Q: The target is a head-tail joining protein from Victivallis.

Target sequence: MDPAEFELVLRELIADRPTAFSYRGAEYIAIRSRMDSEFLQGDYGYVSGYRFTLRAVLSDFGDETPKAGDLVNVGAETFRILDPVEIDSLGVGVLLHLGGRAN

Starting minibinder: QSKSEEKIRSLVNKVFRKLRIKSGEVSEETIDFAKWLYDYVDNAADYNPELERLKIAVKEIIEDFEKLLKKQ

The two are predicted to dock like this:
Amino acid sequence: MDPAEFELVLRELIADRPTAFSYRGAEYIAIRSRMDSEFLQGDYGYVSGYRFTLRAVLSDFGDETPKAGDLVNVGAETFRILDPVEIDSLGVGVLLHLGGRAN
Amino acid sequence: QSKSEEKIRSLVNKVFRKLRIKSGEVSEETIDFAKWLYDYVDNAADYNPELERLKIAVKEIIEDFEKLLKKQ
Repeated sequence: MDPAEFELVLRELIADRPTAFSYRGAEYIAIRSRMDSEFLQGDYGYVSGYRFTLRAVLSDFGDETPKAGDLVNVGAETFRILDPVEIDSLGVGVLLHLGGRAN
Repeated sequence: QSKSEEKIRSLVNKVFRKLRIKSGEVSEETIDFAKWLYDYVDNAADYNPELERLKIAVKEIIEDFEKLLKKQ
């Protein structure tokens, strides 16, 4: 029930299998997973074909919550944040949809 | 890979026990938890067929929770 308890669970999951990324010069960690939706992968023919999600803790970003159109770096590659940026009902987690390399 | 499947199942079960203890009914928080678990299992699954089956099971639980929430 307490948002802080939910946050600890999400942090535990991320810490067990972290993916590092950078955003506006700062480093973050997230769970990287395949982008949901068999339908979307079949219909759009993704530009470049590089699509995945990052699930991170919203509070790590402070006042600089990632927005669609922004760039992130995962390893040596740069990706664009796509719509939607989804925030959990309690404001604990944020889900980023990444696709198309900006390089 | 050797024992990571067992660790992942244990963590998933631990989180689901927390969800059941906190709620006799489904809430938005319950669904948030389950979606976090789905992503975690998907990250861990790689090409492991047992973890892919676990991922599917978690997805089915999310769908059941969403149906229950709508009925409330």

A: The structures are models, and every effect on binding described here is computed rather than measured.

Q: How does the binder mutation Phe33Tyr rate?

A: Most likely neutral for predicted binding. On the binder's second helix, Phe33 rests against the target's Phe6 and Val9. Tyrosine keeps both and reaches Met1, but the added hydroxyl brings no apparent benefit. The starting design remains the template, the best design so far, on which each variant is built.

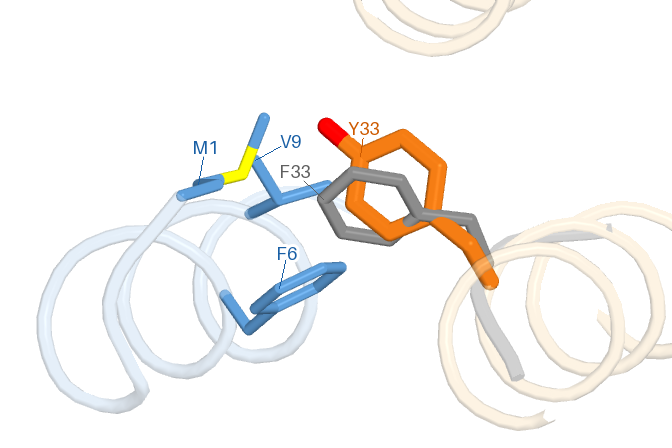
Phe33Tyr beside the target's Met1, Phe6 and Val9, with the old side chain gray, the new one orange and target residues blue. Dashes in these pictures mark polar contacts in a single prediction; the text goes by what most predictions agree on, which may be fewer bonds.

Q: Would one expect Lys22Arg to bind less well than the template?

A: No, comparable binding is expected. This binder loop position makes no lasting contact with the target as either residue.

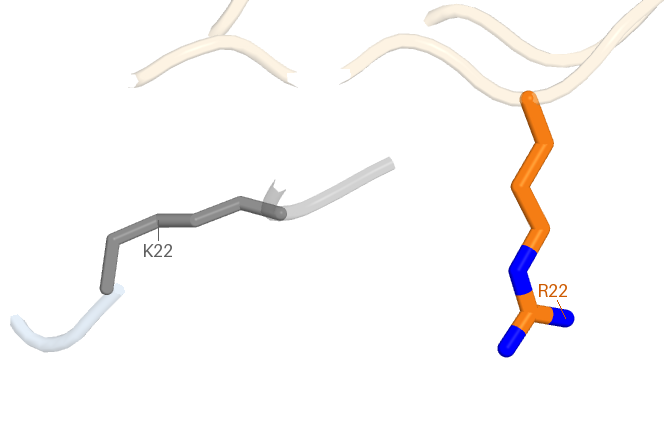
Lys22Arg, with the old binder laid onto the new pose and no target residue near enough to draw.

Q: What does Ala44Ser do to affinity?

A: Nothing discernible, by prediction. Ala44, on the second helix, touches the target's Arg17. Serine hydrogen-bonds to that arginine, but the binder's Asn43 loses its own bond to it, so the changes may cancel.

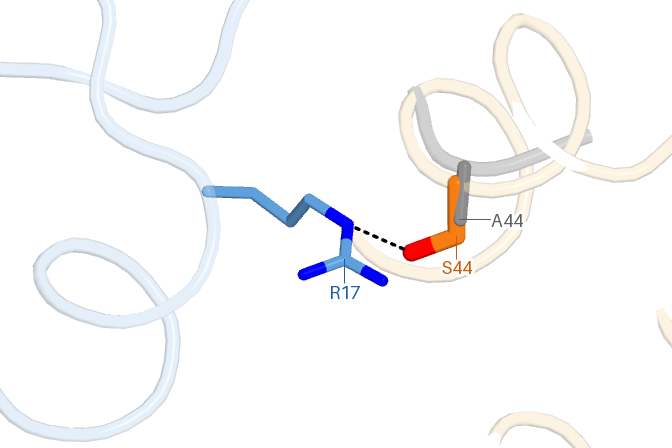
Ala44Ser with the target's Arg17.

Q: Is Glu52Lys an improvement?

A: No, predicted binding is neither better nor worse. Glu52, on the third helix, forms a salt bridge with the target's Arg34, which lysine gives up. That bridge seems dispensable, perhaps because the binder's Asp42 also pairs with Arg34.

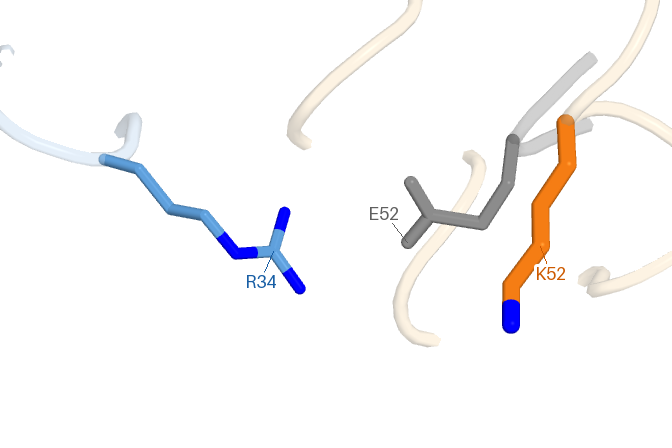
Glu52Lys with the target's Arg34.

Q: How would you rate Glu28Leu?

A: Probably neutral in the model. Near the start of the second helix, both side chains lie against the target's Ser89. A small polar loop residue presumably offers leucine little to bury itself against.

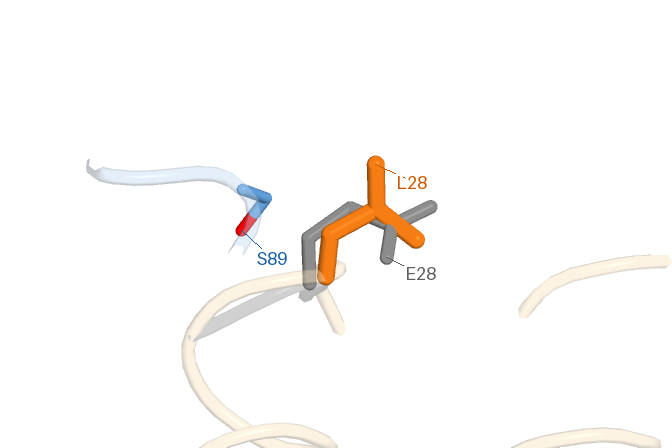
Glu28Leu with the target's Ser89.

Q: Should Lys55Arg weaken binding?

A: No, similar binding is anticipated. Lys55, on the third helix, sits near the target's Arg34, and arginine preserves that pairing of positive charges.

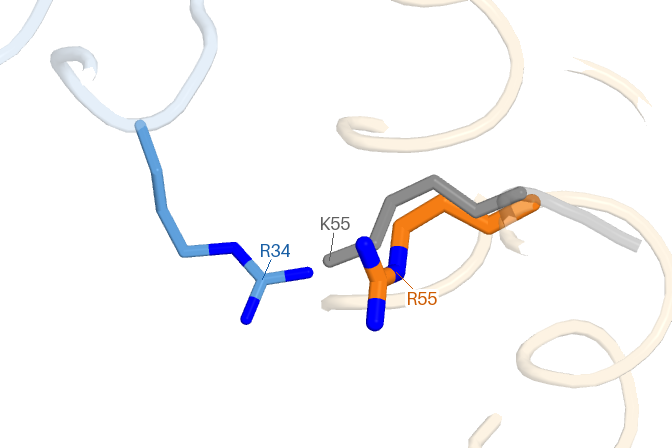
Lys55Arg with the target's Arg34.

Q: How does Val15Ile/Glu29Pro affect affinity?

A: No discernible effect is predicted. Val15, on the first helix, only grazes the target's Val9, and isoleucine makes no persistent contact. Proline lies against the target's Phe6 and Leu90 as Glu29 does, suggesting that this contact needs no charge.

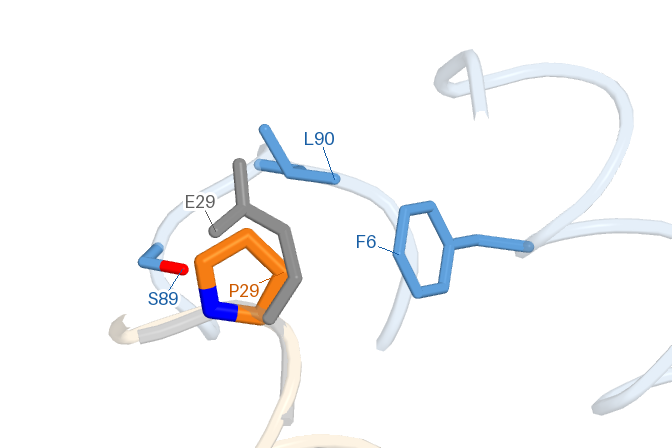
Glu29Pro with the target's Phe6, Ser89 and Leu90.

Q: Does Leu11Trp improve binding?

A: No, the prediction is about level. Leu11, on the first helix, meets the target's Leu13, and so does tryptophan. The larger ring finds no new partner, and the binder's Leu37 loses touch with Leu13.

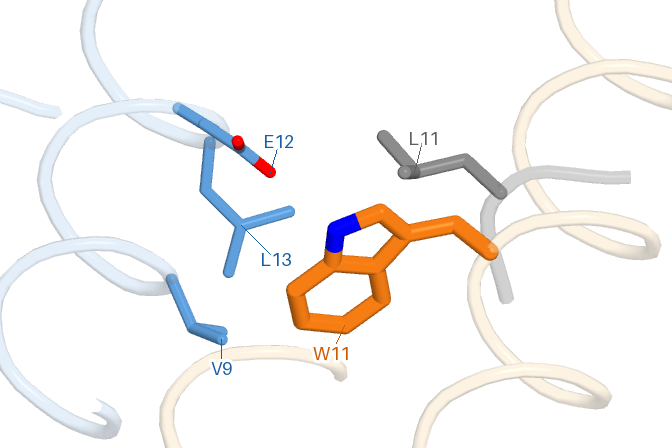
Leu11Trp with the target's Val9, Glu12 and Leu13.

Q: What is your rating of Asp39Glu/Asn43Lys?

A: Harmful to predicted binding, most likely. Both sit on the second helix. Glutamate keeps Asp39's salt bridge to the target's Arg55 but drops its hydrogen bond to Ser33. Asn43 bonds to the target's Arg17 and the backbone of Arg32, and touches Ile31; lysine bonds instead to Thr19 and the backbone of Arg17. Longer side chains may fit this polar network poorly, though neither mutation can be blamed alone.

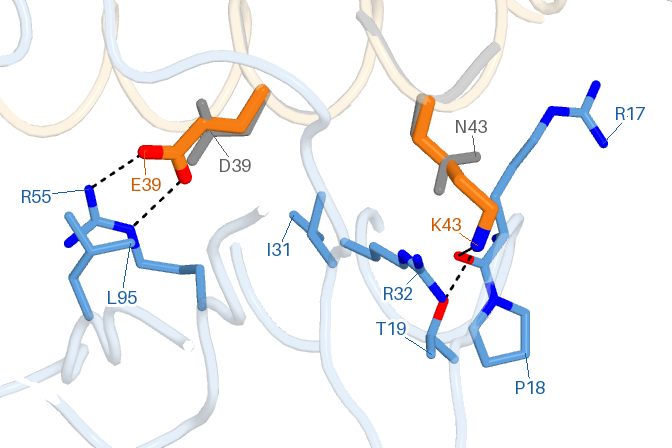
Asp39Glu/Asn43Lys with target residues including Arg17, Thr19, Ile31, Arg32 and Arg55.

Q: Would one anticipate weaker binding from Leu11Phe/Glu29Met?

A: No, it is expected to be comparable. Phenylalanine takes over the contact with the target's Leu13, and methionine those with Phe6 and Leu90. Neither reaches anything new.

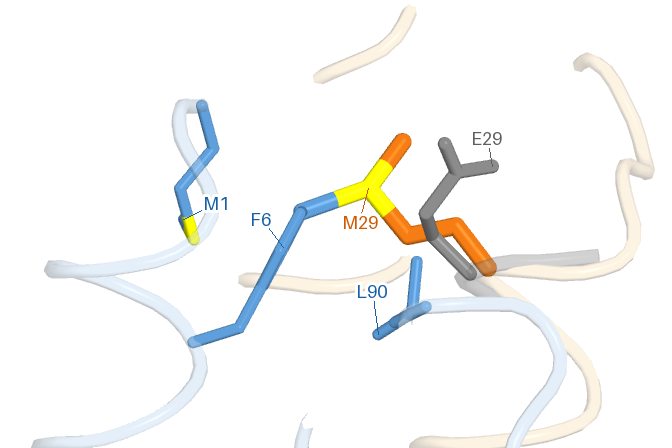
Glu29Met with the target's Met1, Phe6 and Leu90.

Q: What is the effect of Ala45Ile on affinity?

A: Predicted affinity decreases. At this second-helix position, both residues merely brush the target's Arg34. Elsewhere, the binder's Trp36, Asp39 and Asn43 lose contacts with the target's Asp88, Ser33 and Ile31, respectively. A bulky, branched residue might disturb the helix, but the contacts give no clear cause.

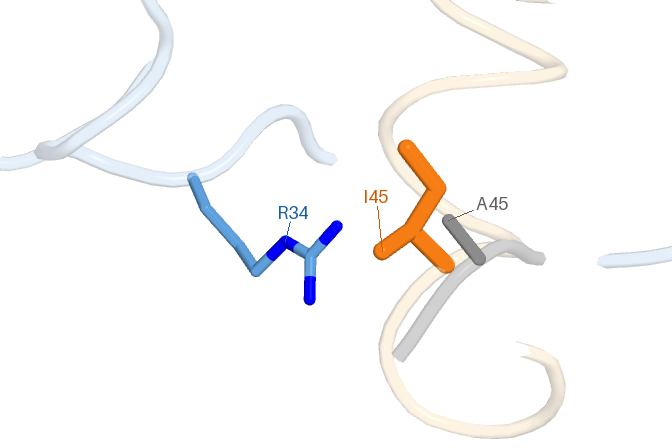
Ala45Ile with the target's Arg34.

Q: Does Phe33Leu/Trp36Tyr represent an improvement?

A: Yes, a predicted improvement. Leucine keeps the contacts with the target's Phe6 and Val9. Trp36, midway along the second helix, touches the target's Phe6, Leu10, Arg55, Asp88 and Val92. Tyrosine retains Leu10, Arg55 and the hydrogen bond to Asp88. Meanwhile, the binder's Leu11 gains the target's Glu12 and Asp16, and its Lys18 reaches Val9. Smaller side chains may let the helices settle better, although the credit cannot be divided. This variant becomes the template.

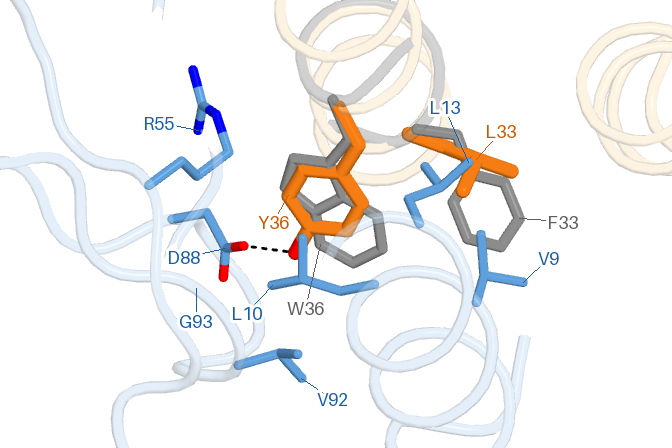
Phe33Leu/Trp36Tyr with target residues including Val9, Leu10, Arg55 and Asp88.

Q: How does Glu28Asn/Glu52Asp rate?

A: Most likely neutral, as modelled. Position 28 hardly reaches the target's Ser89 either way. The shorter Asp52 loses the salt bridge to the target's Arg34, again at no evident cost.

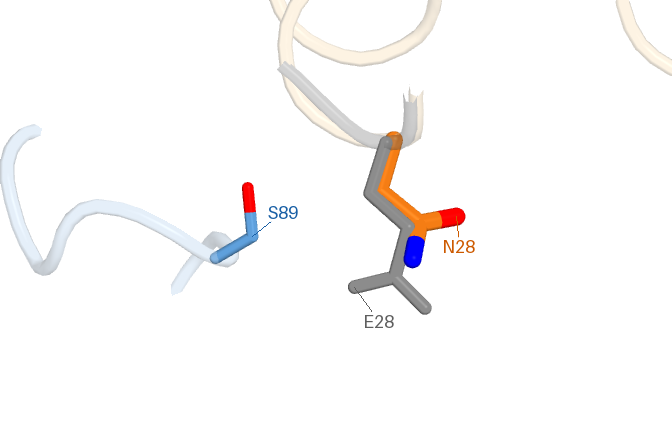
Glu28Asn with the target's Ser89.

Q: Would Leu11Trp be expected to bind less well than the present template?

A: Yes, weaker binding is anticipated. Leu11 now lies against the target's Glu12, Leu13 and Asp16, and tryptophan loses Asp16. The same mutation is neutral in the starting design, so this site may have become a closer fit that suits leucine.

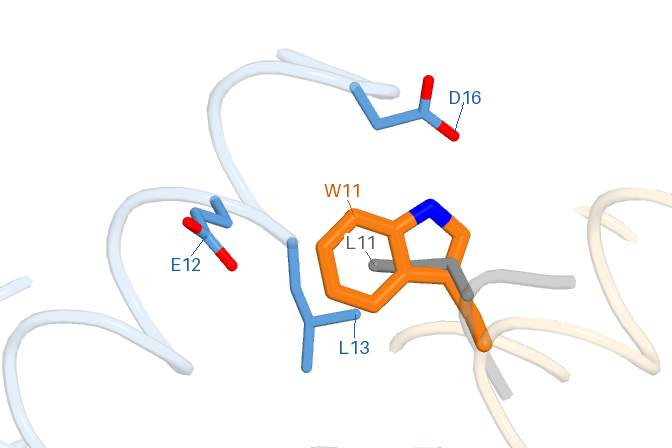
Leu11Trp with the target's Glu12, Leu13 and Asp16.

Q: How does Tyr40Glu affect affinity?

A: Predicted affinity falls sharply. From the second helix, Tyr40 lies across the target's Leu13, Asp16 and Arg17 and hydrogen-bonds to Asp16. Glutamate loses that bond and the Arg17 contact, and sets a negative charge beside Asp16. Removing the ring and adding repulsion probably both contribute.

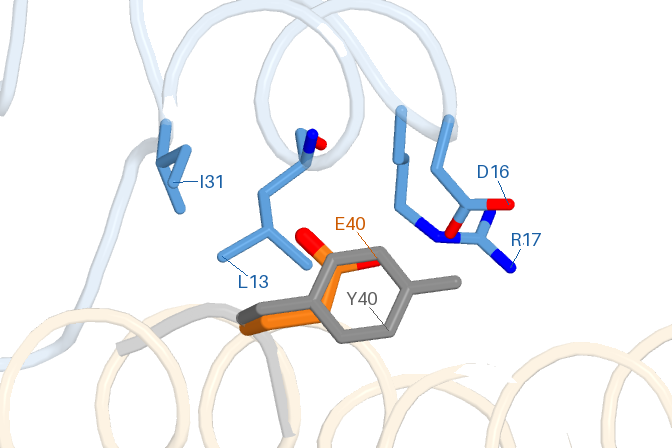
Tyr40Glu with the target's Leu13, Asp16, Arg17 and Ile31.

Q: Is Lys55Leu an improvement?

A: No, computed binding is about the same. Leucine removes the positive charge near the target's Arg34 and scarcely touches that residue, which suggests that the repulsion matters little.

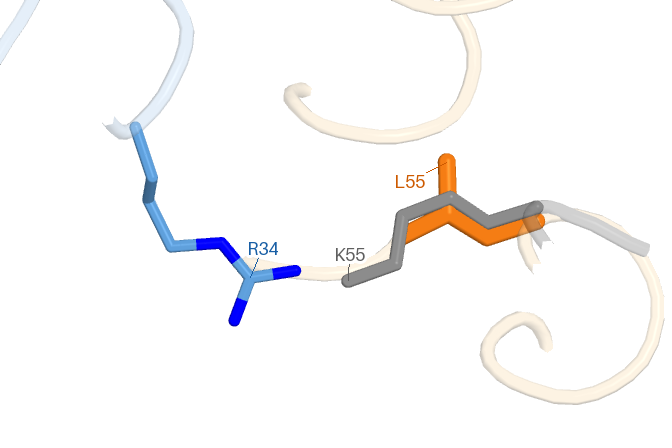
Lys55Leu with the target's Arg34.

Q: How would you rate Glu29Ile/Asp32Lys?

A: Probably harmful to predicted binding. Isoleucine preserves the contacts with the target's Phe6 and Leu90. Asp32, on the second helix, sits near the target's like-charged Asp88 but hydrogen-bonds to both the side chain and backbone of Ser89. Lysine touches Phe6 and Asp88, forms no salt bridge and loses those bonds. Since position 29 tolerates other replacements, Asp32Lys is the likelier cause, though it is not tested alone.

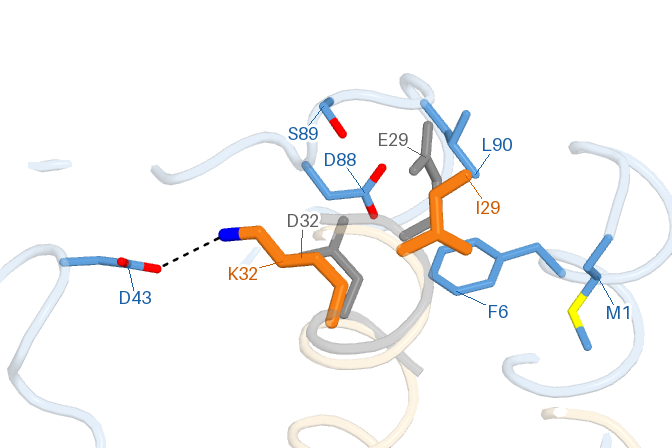
Glu29Ile/Asp32Lys with target residues including Phe6, Asp88, Ser89 and Leu90.

Q: Should Tyr36Ala bind less well than the template?

A: No, better binding is anticipated. Alanine gives up tyrosine's hydrogen bond to the target's Asp88 and only skims Leu10, Leu13, Ile31 and Arg55. However, the backbone of the binder's Glu29 now bonds to the target's Ser89, Asp32 reaches Phe6, and Asp42 bonds to Ser33. A large ring here may prop the helix away from its best position. This variant becomes the template.

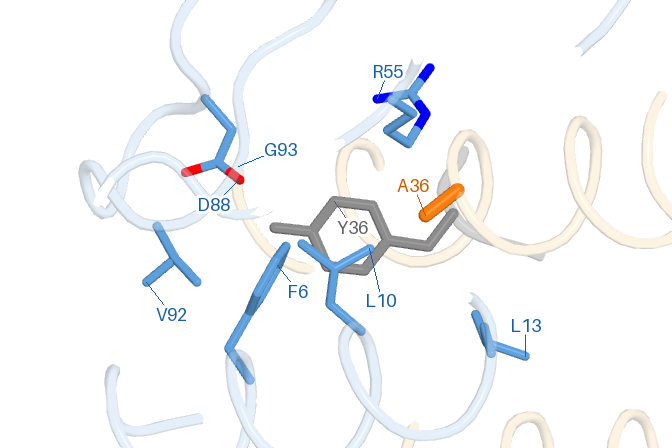
Tyr36Ala with target residues including Leu10, Leu13, Arg55 and Asp88.

Q: What does Glu28Gln do to affinity?

A: No discernible change is predicted. Glutamine rests more fully against the target's Ser89 than glutamate does, but like the other replacements here it makes no difference, and the template stays.

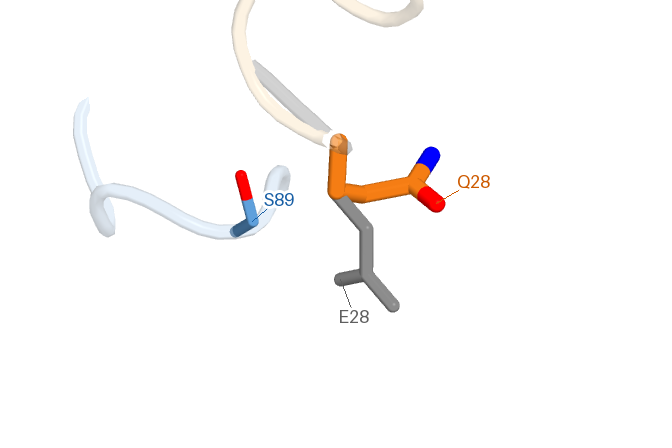
Glu28Gln with the target's Ser89.

Q: Which design is best overall?

A: The one carrying Phe33Leu and Trp36Ala, the latter reached by way of tyrosine. It is predicted to bind far better than the starting design, with a confidently modelled interface.

Final sequence: QSKSEEKIRSLVNKVFRKLRIKSGEVSEETIDLAKALYDYVDNAADYNPELERLKIAVKEIIEDFEKLLKKQ

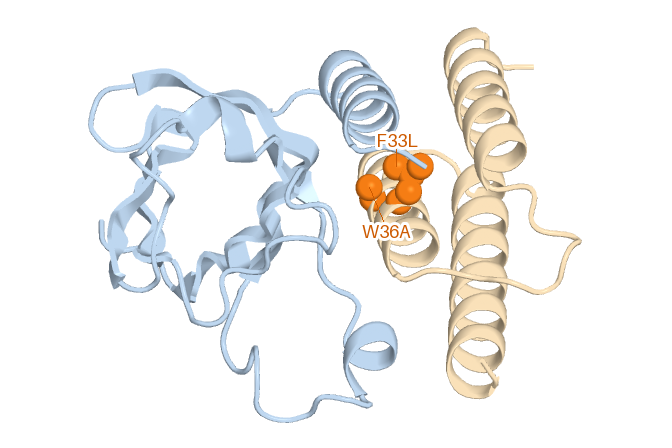
The final complex, with the target pale blue, the binder pale orange and the side chains that differ from the start as orange spheres.

Q: What does this target want from a binder?

A: The predictions favor an interface carried mainly by the binder's second helix, with tyrosine at position 40 covering the target's Leu13, Asp16 and Arg17. They favor a small residue at 36, where alanine beats tyrosine despite touching less, and a hydrophobic one such as leucine at 33, against the target's Phe6 and Val9. On the first helix, Leu11 suits the target's Glu12, Leu13 and Asp16.

Around these, the models favor keeping short polar side chains: the binder's Asp32 for the target's Ser89, Asp39 for Arg55, and Asn43 for Arg17 and the backbone of Arg32, although that evidence comes from paired mutations. The binder's Asp42 also bonds to the target's Ser33 and Arg34, but is never varied.

The predictions argue against glutamate at binder position 40, large rings at 36, isoleucine at 45, and tryptophan at 11 once 33 and 36 are smaller. The changes tried at binder positions 22, 28, 44, 52 and 55 leave predicted binding about where it is.